The target is a bacterial thioredoxin domain-containing protein.

Target sequence: MACKQSESDTRGGFSPPIGKHMQMVQFELTSLTDNVVLDSKKLEGQVLLVTFFATWCPPCIQEIPTLIALQDFYKEKAFSVVAFSVDEGDPAALYKLIEKYGINYPVLLADLEIARGFGGVSGIPVTFLVNRKGEIVKKYLGYVEHDVLEEEIKQMIPAG

Starting binder sequence: EEEEEEEEELEEEIEELLKEILKKIKSYAKKFGKKEIDSPSFYSYYNYFKDNPSKLPPDEKKEEIDSLKKFLRWFDRMVKEEEEEEEEEQ

Structure prediction before any mutation:
């Protein structure tokens, strides 16, 4: 029963009011996954699964296998995971995490401007879906199951 | 016997840290009038530790304690930054 109630809190997500969606903040940040600068303009036209996490956040870590699977499954589609870490200081723990799990998606260090650009981040994990127009269309507070995310992404990506 | 006592102490510390986290979240929500900020995110975090402490080996419980302490420091910093932002807007 508790799992079913969390469904409305985590599976359904939150949508902005009809007819108005917030634009994703623009950024230019180095991805720790490959040490290459990622310019958000290069993400235009893609569906984005944006998540905020930390190495010290176990429910965030639980999501990693799902994120890897989604990135791999949709690698030939207009889709990418983008992960923002709220970790502070030396990124050594982030590099260890990336290596340990074989993370295959961009991992970026969030700053205050990034967090504010998503409407504020005062808890983790939190996940946003960004459509191909760059609009934030869904927000999930807390852990989100694979099937919930995959179903939404599938609806946002053109057939074929 | 000695291992069992250490494990019980670690579980008690986890429980106390979780209670402290809950208290801070409630205080933040009351102070800033924010009813729903991070409740589902916190409950994901809280439920993980609440459901798992007796099943983890002692070394992993020590790591969980470290993680809870990092969360508390992050939360305190987030609240402080919110307080400074409110003061500037006044």
């Amino acid at each position: 029963m508790a799992c079913k109630q969390s469904e409305s809190d985590t599976r359904g997500g939150f949508s902005p009011p009809i007819g108005k969606h917030m634009q994703m903040v623009q950024f230019e940040l180095t991805s720790l996954t490959d040490n290459v600068v990622l310019d958000s303009k290069k993400l235009e036209g893609q569906v984005l699964l944006v998540t905020f996490f930390a190495t010290w956040c176990p429910p965030c870590i639980q999501e990693i296998p799902t994120l890897i699977a989604l990135q791999d499954f949709y690698k030939e589609k207009a889709f990418s995971v983008v992960a923002f870490s709220v970790d502070e200081g030396d990124p050594a723990a982030l590099y260890k995490l990336i290596e340990k799990y074989g993370i295959n998606y961009p991992v970026l260090l969030a700053d205050l401007e990034i967090a504010r650009g998503f409407g504020g981040v005062s808890g983790i994990p939190v996940t946003f879906l960004v459509n191909r127009k760059g609009e934030i269309v869904k927000k999930y507070l807390g852990y989100v199951e694979h099937d919930v995310l995959e179903e939404e992404i599938k609806q946002m990506i053109p057939a074929g | 016997e000695e291992e069992e006592e250490e494990e019980e102490e670690l579980e008690e510390e986890i429980e106390e840290l979780l209670k402290e986290i809950l208290k801070k979240i409630k205080s933040y929500a009351k102070k800033f009038g924010k009813k729903e900020i991070d409740s589902p995110s916190f409950y994901s975090y809280y439920n993980y530790f609440k459901d798992n402490p007796s099943k983890l080996p002692p070394d992993e419980k020590k790591e969980e304690i470290d993680s809870l302490k990092k969360f508390l420091r992050w939360f305190d910093r987030m609240v402080k930054e919110e307080e400074e932002e409110e003061e500037e807007e006044q």

Every structure and effect on binding described here is computed, so treat it as a plausible estimate rather than a measurement.

## Mutant 1: Tyr45Ala/Lys70Pro

Binder Tyr45, in helix 2, hydrogen-bonds to the backbone of target Trp56 and lies against Cys57, Pro58 and Pro59. Binder Lys70, in helix 3, rests on Trp56. The mutant ranks worse than the starting design, which remains the running best. No reliable bound arrangement emerges, so new contacts are unknown. Either edit could hurt: alanine removes the ring and its hydroxyl, and proline tends to break helices.

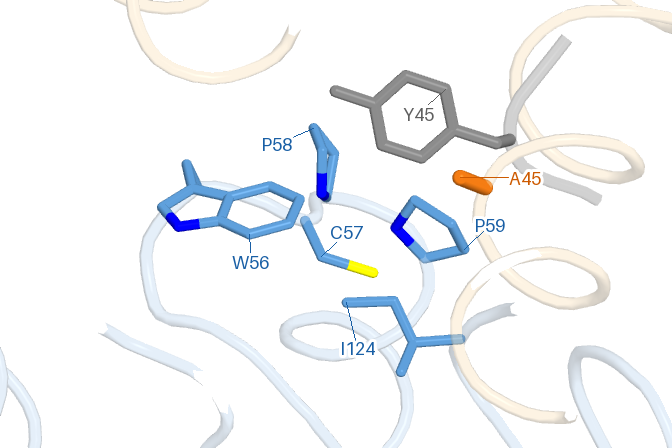
Tyr45Ala overlaid on the earlier pose, with the old side chain gray, the new one orange and target residues, including Trp56 to Pro59, blue. The close-ups each come from a single predicted structure, whose polar contacts are dashed; the description keeps to bonds found in a majority of the models.

## Mutant 2: Tyr28Arg/Phe49Tyr

Binder Tyr28, in helix 1, grazes target Ser122, while binder Phe49, in helix 2, meets target Pro58. This pair comes out behind in the prediction. Its placement is uncertain, but both edits add polarity, which may be costly in partly buried positions.

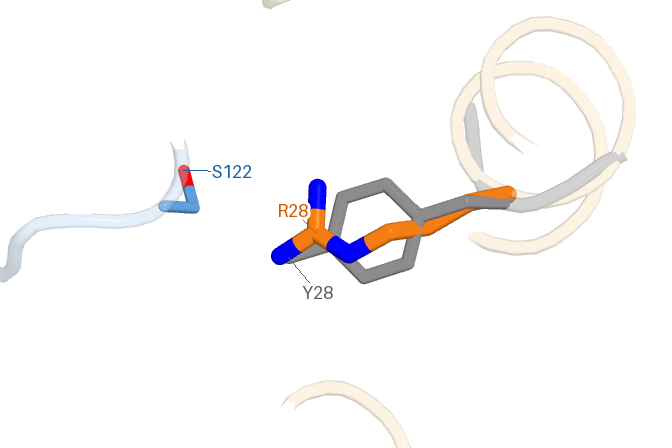
Tyr28Arg overlaid on the earlier pose, beside target Ser122.

## Mutant 3: Pro40Leu/Phe71Tyr

In the binder, Pro40 of helix 2 touches target Leu141, and Phe71 of helix 3 touches target Trp56. The modelled interface deteriorates, leaving no trustworthy contacts to inspect. The added hydroxyl may fit poorly beside Trp56, though the leucine could also be responsible.

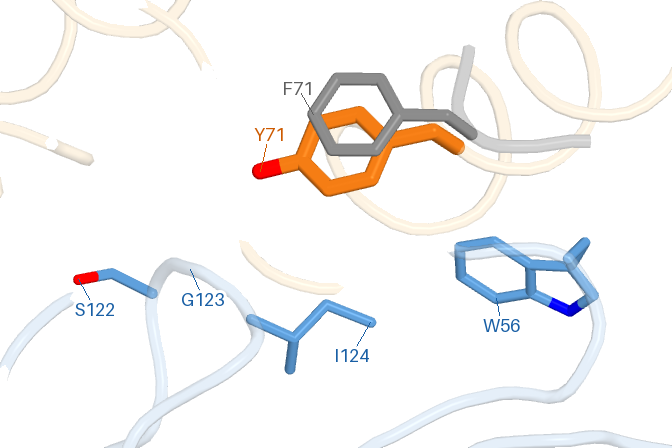
Phe71Tyr with target Trp56 and Ser122 to Ile124.

## Mutant 4: Ser41Ala/Lys70Glu/Glu81Ile/Glu85Val

Binder Ser41, in helix 2, sits against target Gly123 and Ile124 and hydrogen-bonds to the backbone of Pro125 and Gly142. Along binder helix 3, Lys70 meets target Trp56, while Glu81 and Glu85 brush target Leu112 and Arg116, respectively. The ranking is about the same, and the edits are not kept. Losing the serine hydroxyl might be expected to hurt, but without a dependable pose the result stays unexplained.

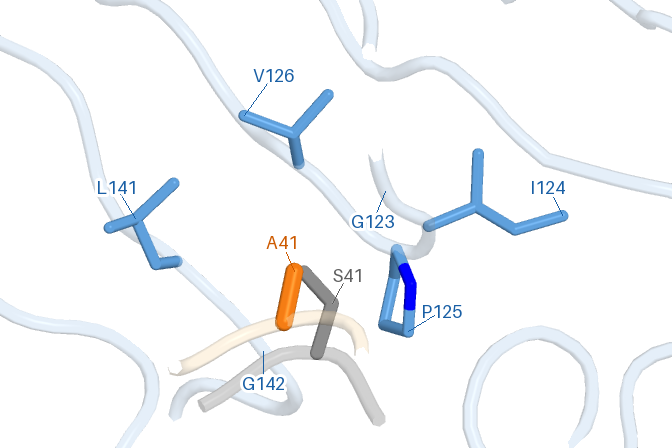
Ser41Ala among target Gly123 to Val126, Leu141 and Gly142.

## Mutant 5: Phe71Tyr/Arg77Tyr

Binder Phe71 contacts target Trp56, and Arg77, further along the same binder helix, forms a salt bridge with target Glu88. The prediction puts this mutant behind the running best and cannot place it firmly. Tyrosine lacks the positive charge that suits Glu88, a plausible cost alongside any from Phe71Tyr.

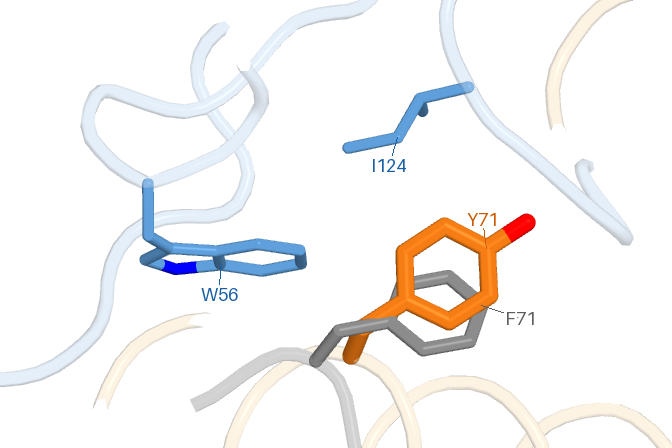
Phe71Tyr beside target Trp56 and Ile124.

## Mutant 6: Lys70Leu/Phe71Tyr

Both original binder residues lie against target Trp56. Replacing them yields a worse rank and an unsettled binding mode. Phe71Tyr has now fallen behind with three different partners, which suggests that its hydroxyl is unwelcome, although none of these mutants tests it alone.

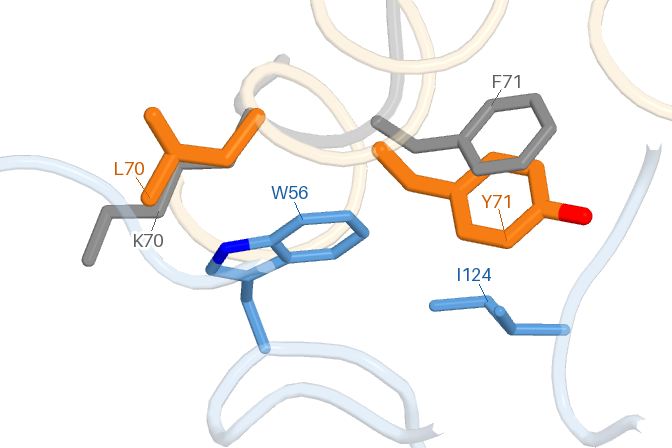
Lys70Leu/Phe71Tyr near target Trp56 and Ile124.

## Mutant 7: Phe49Val/Arg77Val

Binder Phe49 leans on target Pro58, and binder Arg77 pairs with target Glu88. With valine at both positions, the modelled interface deteriorates. The new contacts are unclear, but valine is short, uncharged and a modest helix former, so it probably replaces neither interaction.

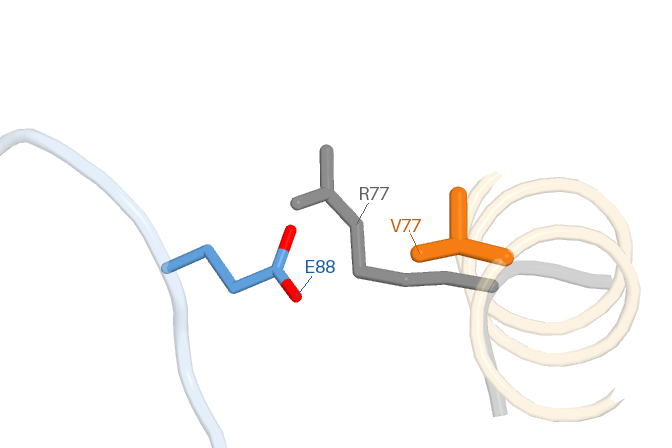
Arg77Val overlaid on the earlier pose, opposite target Glu88.

## Mutant 8: Asp38Ser/Lys70His

Binder Asp38, in helix 2, hydrogen-bonds to target Ser122 and the backbone of Gly123. Binder Lys70 flanks target Trp56. The mutant comes out behind, with no well-defined complex predicted. Serine may be too short to keep the aspartate's bonds, or histidine may fit less readily than flexible lysine.

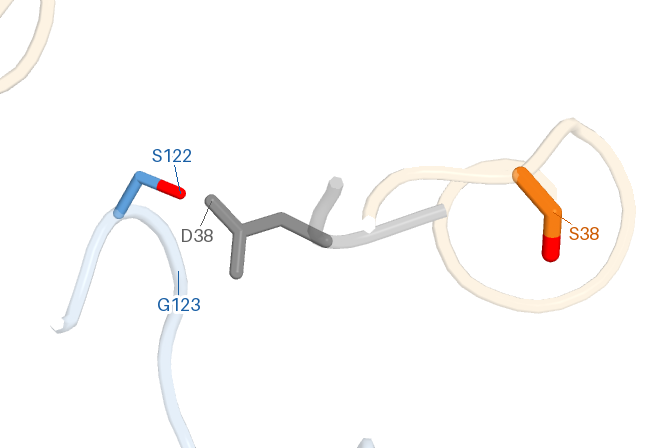
Asp38Ser overlaid on the earlier pose, near target Ser122 and Gly123.

## Mutant 9: Asp38Glu/Glu64Asp/Lys70Phe/Met78Ile

Binder Asp38 bonds to target Ser122 and Gly123. In binder helix 3, Glu64 has no lasting target contact, Lys70 meets target Trp56, and Met78 meets target Ser122. Together the edits rank worse. The pose is too uncertain to show why, though keeping a charge, as Asp38Glu does, need not preserve hydrogen-bond geometry.

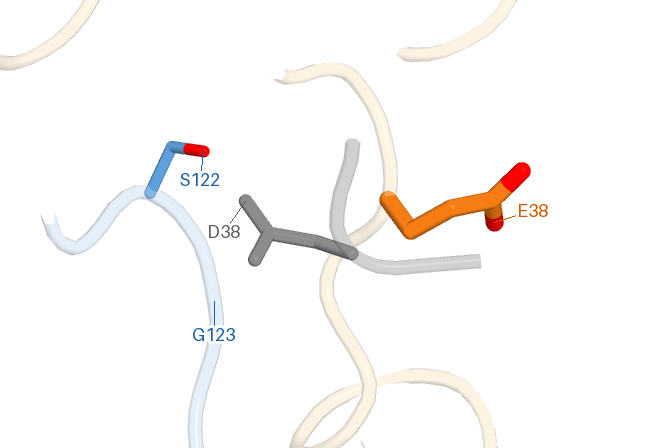
Asp38Glu overlaid on the earlier pose, beside target Ser122 and Gly123.

## Mutant 10: Tyr28Asp/Glu64Arg

Binder Tyr28 only skims target Ser122, and binder Glu64 has no regular partner on the target. The prediction is essentially level, so the starting design stays the running best. The mutant's position is unresolved, but both sites are peripheral in the starting complex, which may explain the tolerance of such different charges.

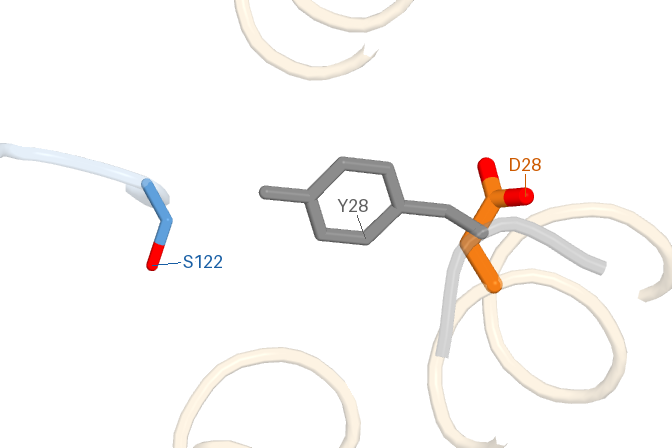
Tyr28Asp near target Ser122.

## Mutant 11: Ser44Phe/Lys70Val

Binder Ser44, in helix 2, touches target Pro59 and hydrogen-bonds to the backbone of Tyr143. Binder Lys70 lies along target Trp56. Here the modelled interface deteriorates, and no convincing pose appears. A rigid phenyl ring cannot supply serine's side-chain hydrogen bonding and may crowd the site, while valine may weaken helix 3.

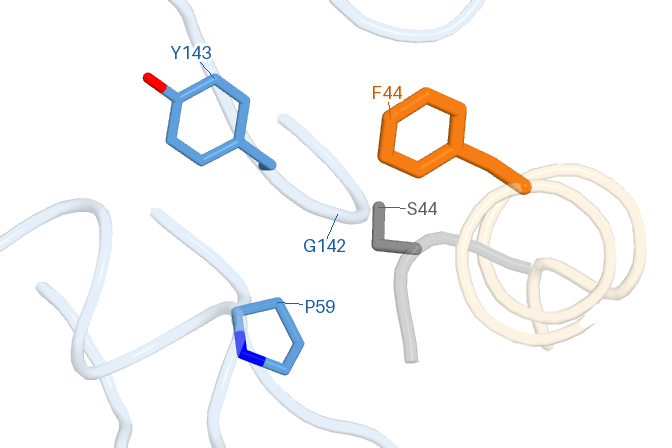
Ser44Phe overlaid on the earlier pose, with target Pro59, Gly142 and Tyr143.

## Mutant 12: Ser44Glu/Phe49Met/Pro53Lys/Trp74Pro

Binder Ser44 contacts target Pro59 and Tyr143, and binder Phe49 contacts target Pro58. Pro53, in a binder loop, has no persistent target contact, whereas Trp74, in binder helix 3, spans target Trp56, Val86 and Gly123. The combination ranks worse and cannot be positioned reliably. Trading a broad aromatic ring for a helix-breaking proline is a likely cause, though the other edits may contribute.

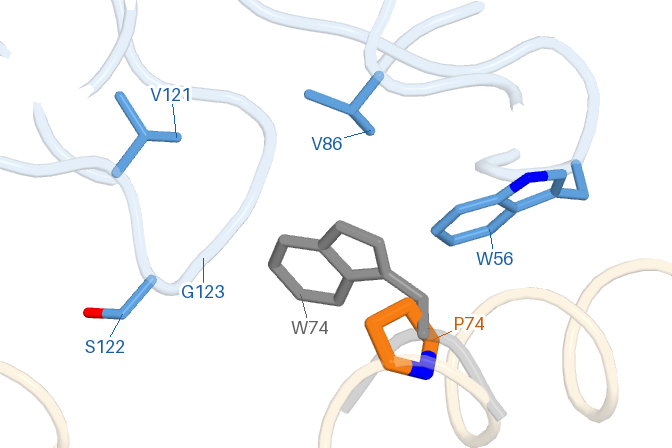
Trp74Pro overlaid on the earlier pose, among target Trp56, Val86 and Val121 to Gly123.

## Mutant 13: Pro40Tyr/Ser44Gln

Binder Pro40 touches target Leu141. One helical turn away, binder Ser44 meets target Pro59 and bonds to the backbone of Tyr143. This mutant comes out far ahead in the prediction and becomes the running best.

Tyr40 now lies against target Gly13 and Gly142. Gln44 keeps the Pro59 contact and the backbone bond, and also fits against target Gly142 and Tyr143. Elsewhere, binder Ser41 gains a hydrogen bond to the backbone of target Ile124, a residue that binder Phe71 now touches too.

Glycines leave backbone exposed, which probably suits a flat ring. Glutamine offers reach and hydrogen bonding without the bulky ring of phenylalanine or the charge of glutamate. That reading fits the earlier mutants at both positions, but neither edit can take sole credit.

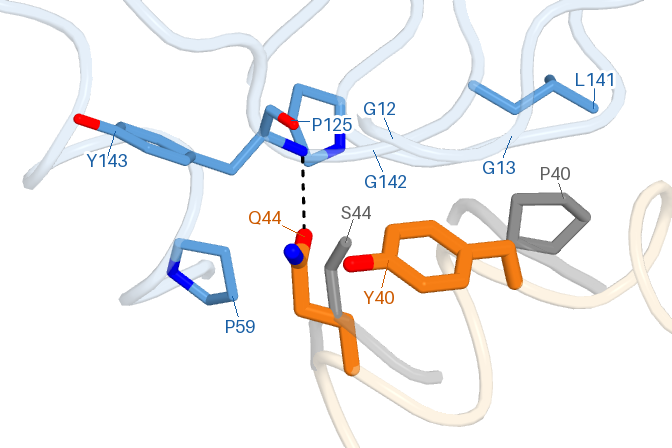
Pro40Tyr/Ser44Gln with target residues including Gly13, Pro59, Gly142 and Tyr143.

## Mutant 14: Phe42Asn/Ser67Asn

In the running best, Phe42 of binder helix 2 covers target Ser122 and Gly123, and Ser67 of binder helix 3 touches target Trp56. The modelled interface improves, and both edits are carried forward.

Asn42 hydrogen-bonds to the backbone of target Ser122, while Asn67 stays against Trp56. Binder Tyr28 settles onto Ser122, and binder Ser41 exchanges its backbone partner, target Ile124, for Pro125 and Gly142. Binder Phe71 and Trp74 lose contact with Ile124. A small amide may suit this target loop better than a hydrophobic ring, although Ser67Asn could share in the gain.

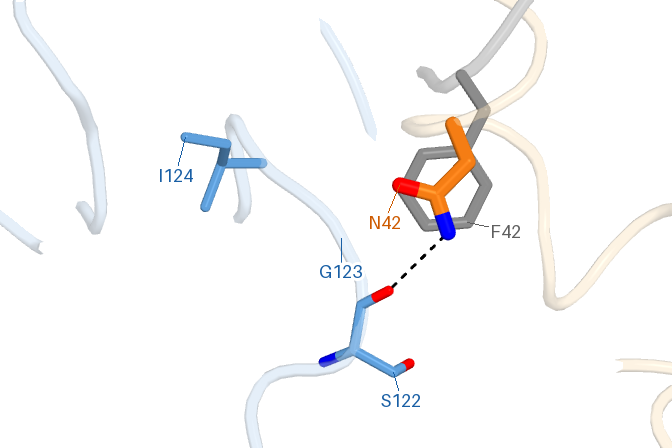
Phe42Asn beside target Ser122, Gly123 and Ile124.

## Mutant 15: Glu6Ser/Ala29Ile/Lys35Arg/Tyr48Trp

Binder Glu6 and Lys35, in loops, and Ala29, in helix 1, make no sustained contact with the target. Tyr48, in helix 2 of the running best, touches target Pro58. The mutant ranks better, so all four edits join the running best.

Trp48 reaches across target Pro58, Pro59 and Gln62, while the other new residues still lack stable target contacts. The larger ring probably covers the prolines more fully, though the other edits might help through the binder's own fold.

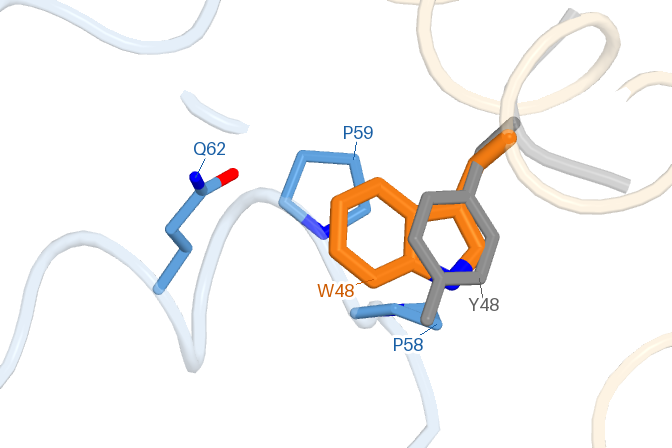
Tyr48Trp against target Pro58, Pro59 and Gln62.

## The final design

The overall best carries Glu6Ser/Ala29Ile/Lys35Arg/Pro40Tyr/Phe42Asn/Ser44Gln/Tyr48Trp/Ser67Asn. It ranks far better than the starting design, and its interface is predicted with confidence.

Final binder sequence: EEEEESEEELEEEIEELLKEILKKIKSYIKKFGKREIDSYSNYQYYNWFKDNPSKLPPDEKKEEIDNLKKFLRWFDRMVKEEEEEEEEEQ

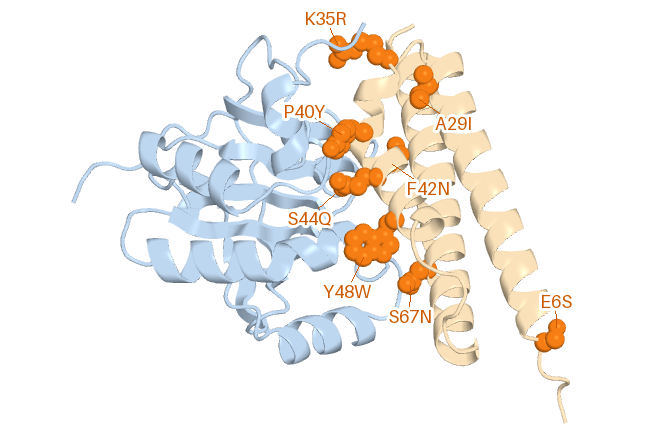
The whole final complex, with the target pale blue, the binder pale orange and side chains that differ from the start as orange spheres.

## What this target wants

On binder helix 2, the predictions favor aromatic rings over the target's glycines and prolines: Tyr40 at Gly13 and Gly142, and Tyr45, Trp48 and Phe49 around Pro58. Between the rings they favor neutral polar side chains that hydrogen-bond to target backbone: Ser41 to Pro125 and Gly142, Asn42 to Ser122, and Gln44 to Tyr143.

On helix 3, the favored binder surrounds target Trp56 with aromatic Phe71 and Trp74, flanked by Asn67 and Lys70. Further along, opposite charges meet: binder Arg73 and Arg77 pair with target Glu88, and binder Glu85 with target Arg116.

The predictions argue against prolines within binder helix 3, tyrosine at 71, removing the rings at 45, 49 or 74, losing the charge at 77, and phenylalanine or glutamate at 44. Because every mutant combines edits, each of these preferences remains an inference.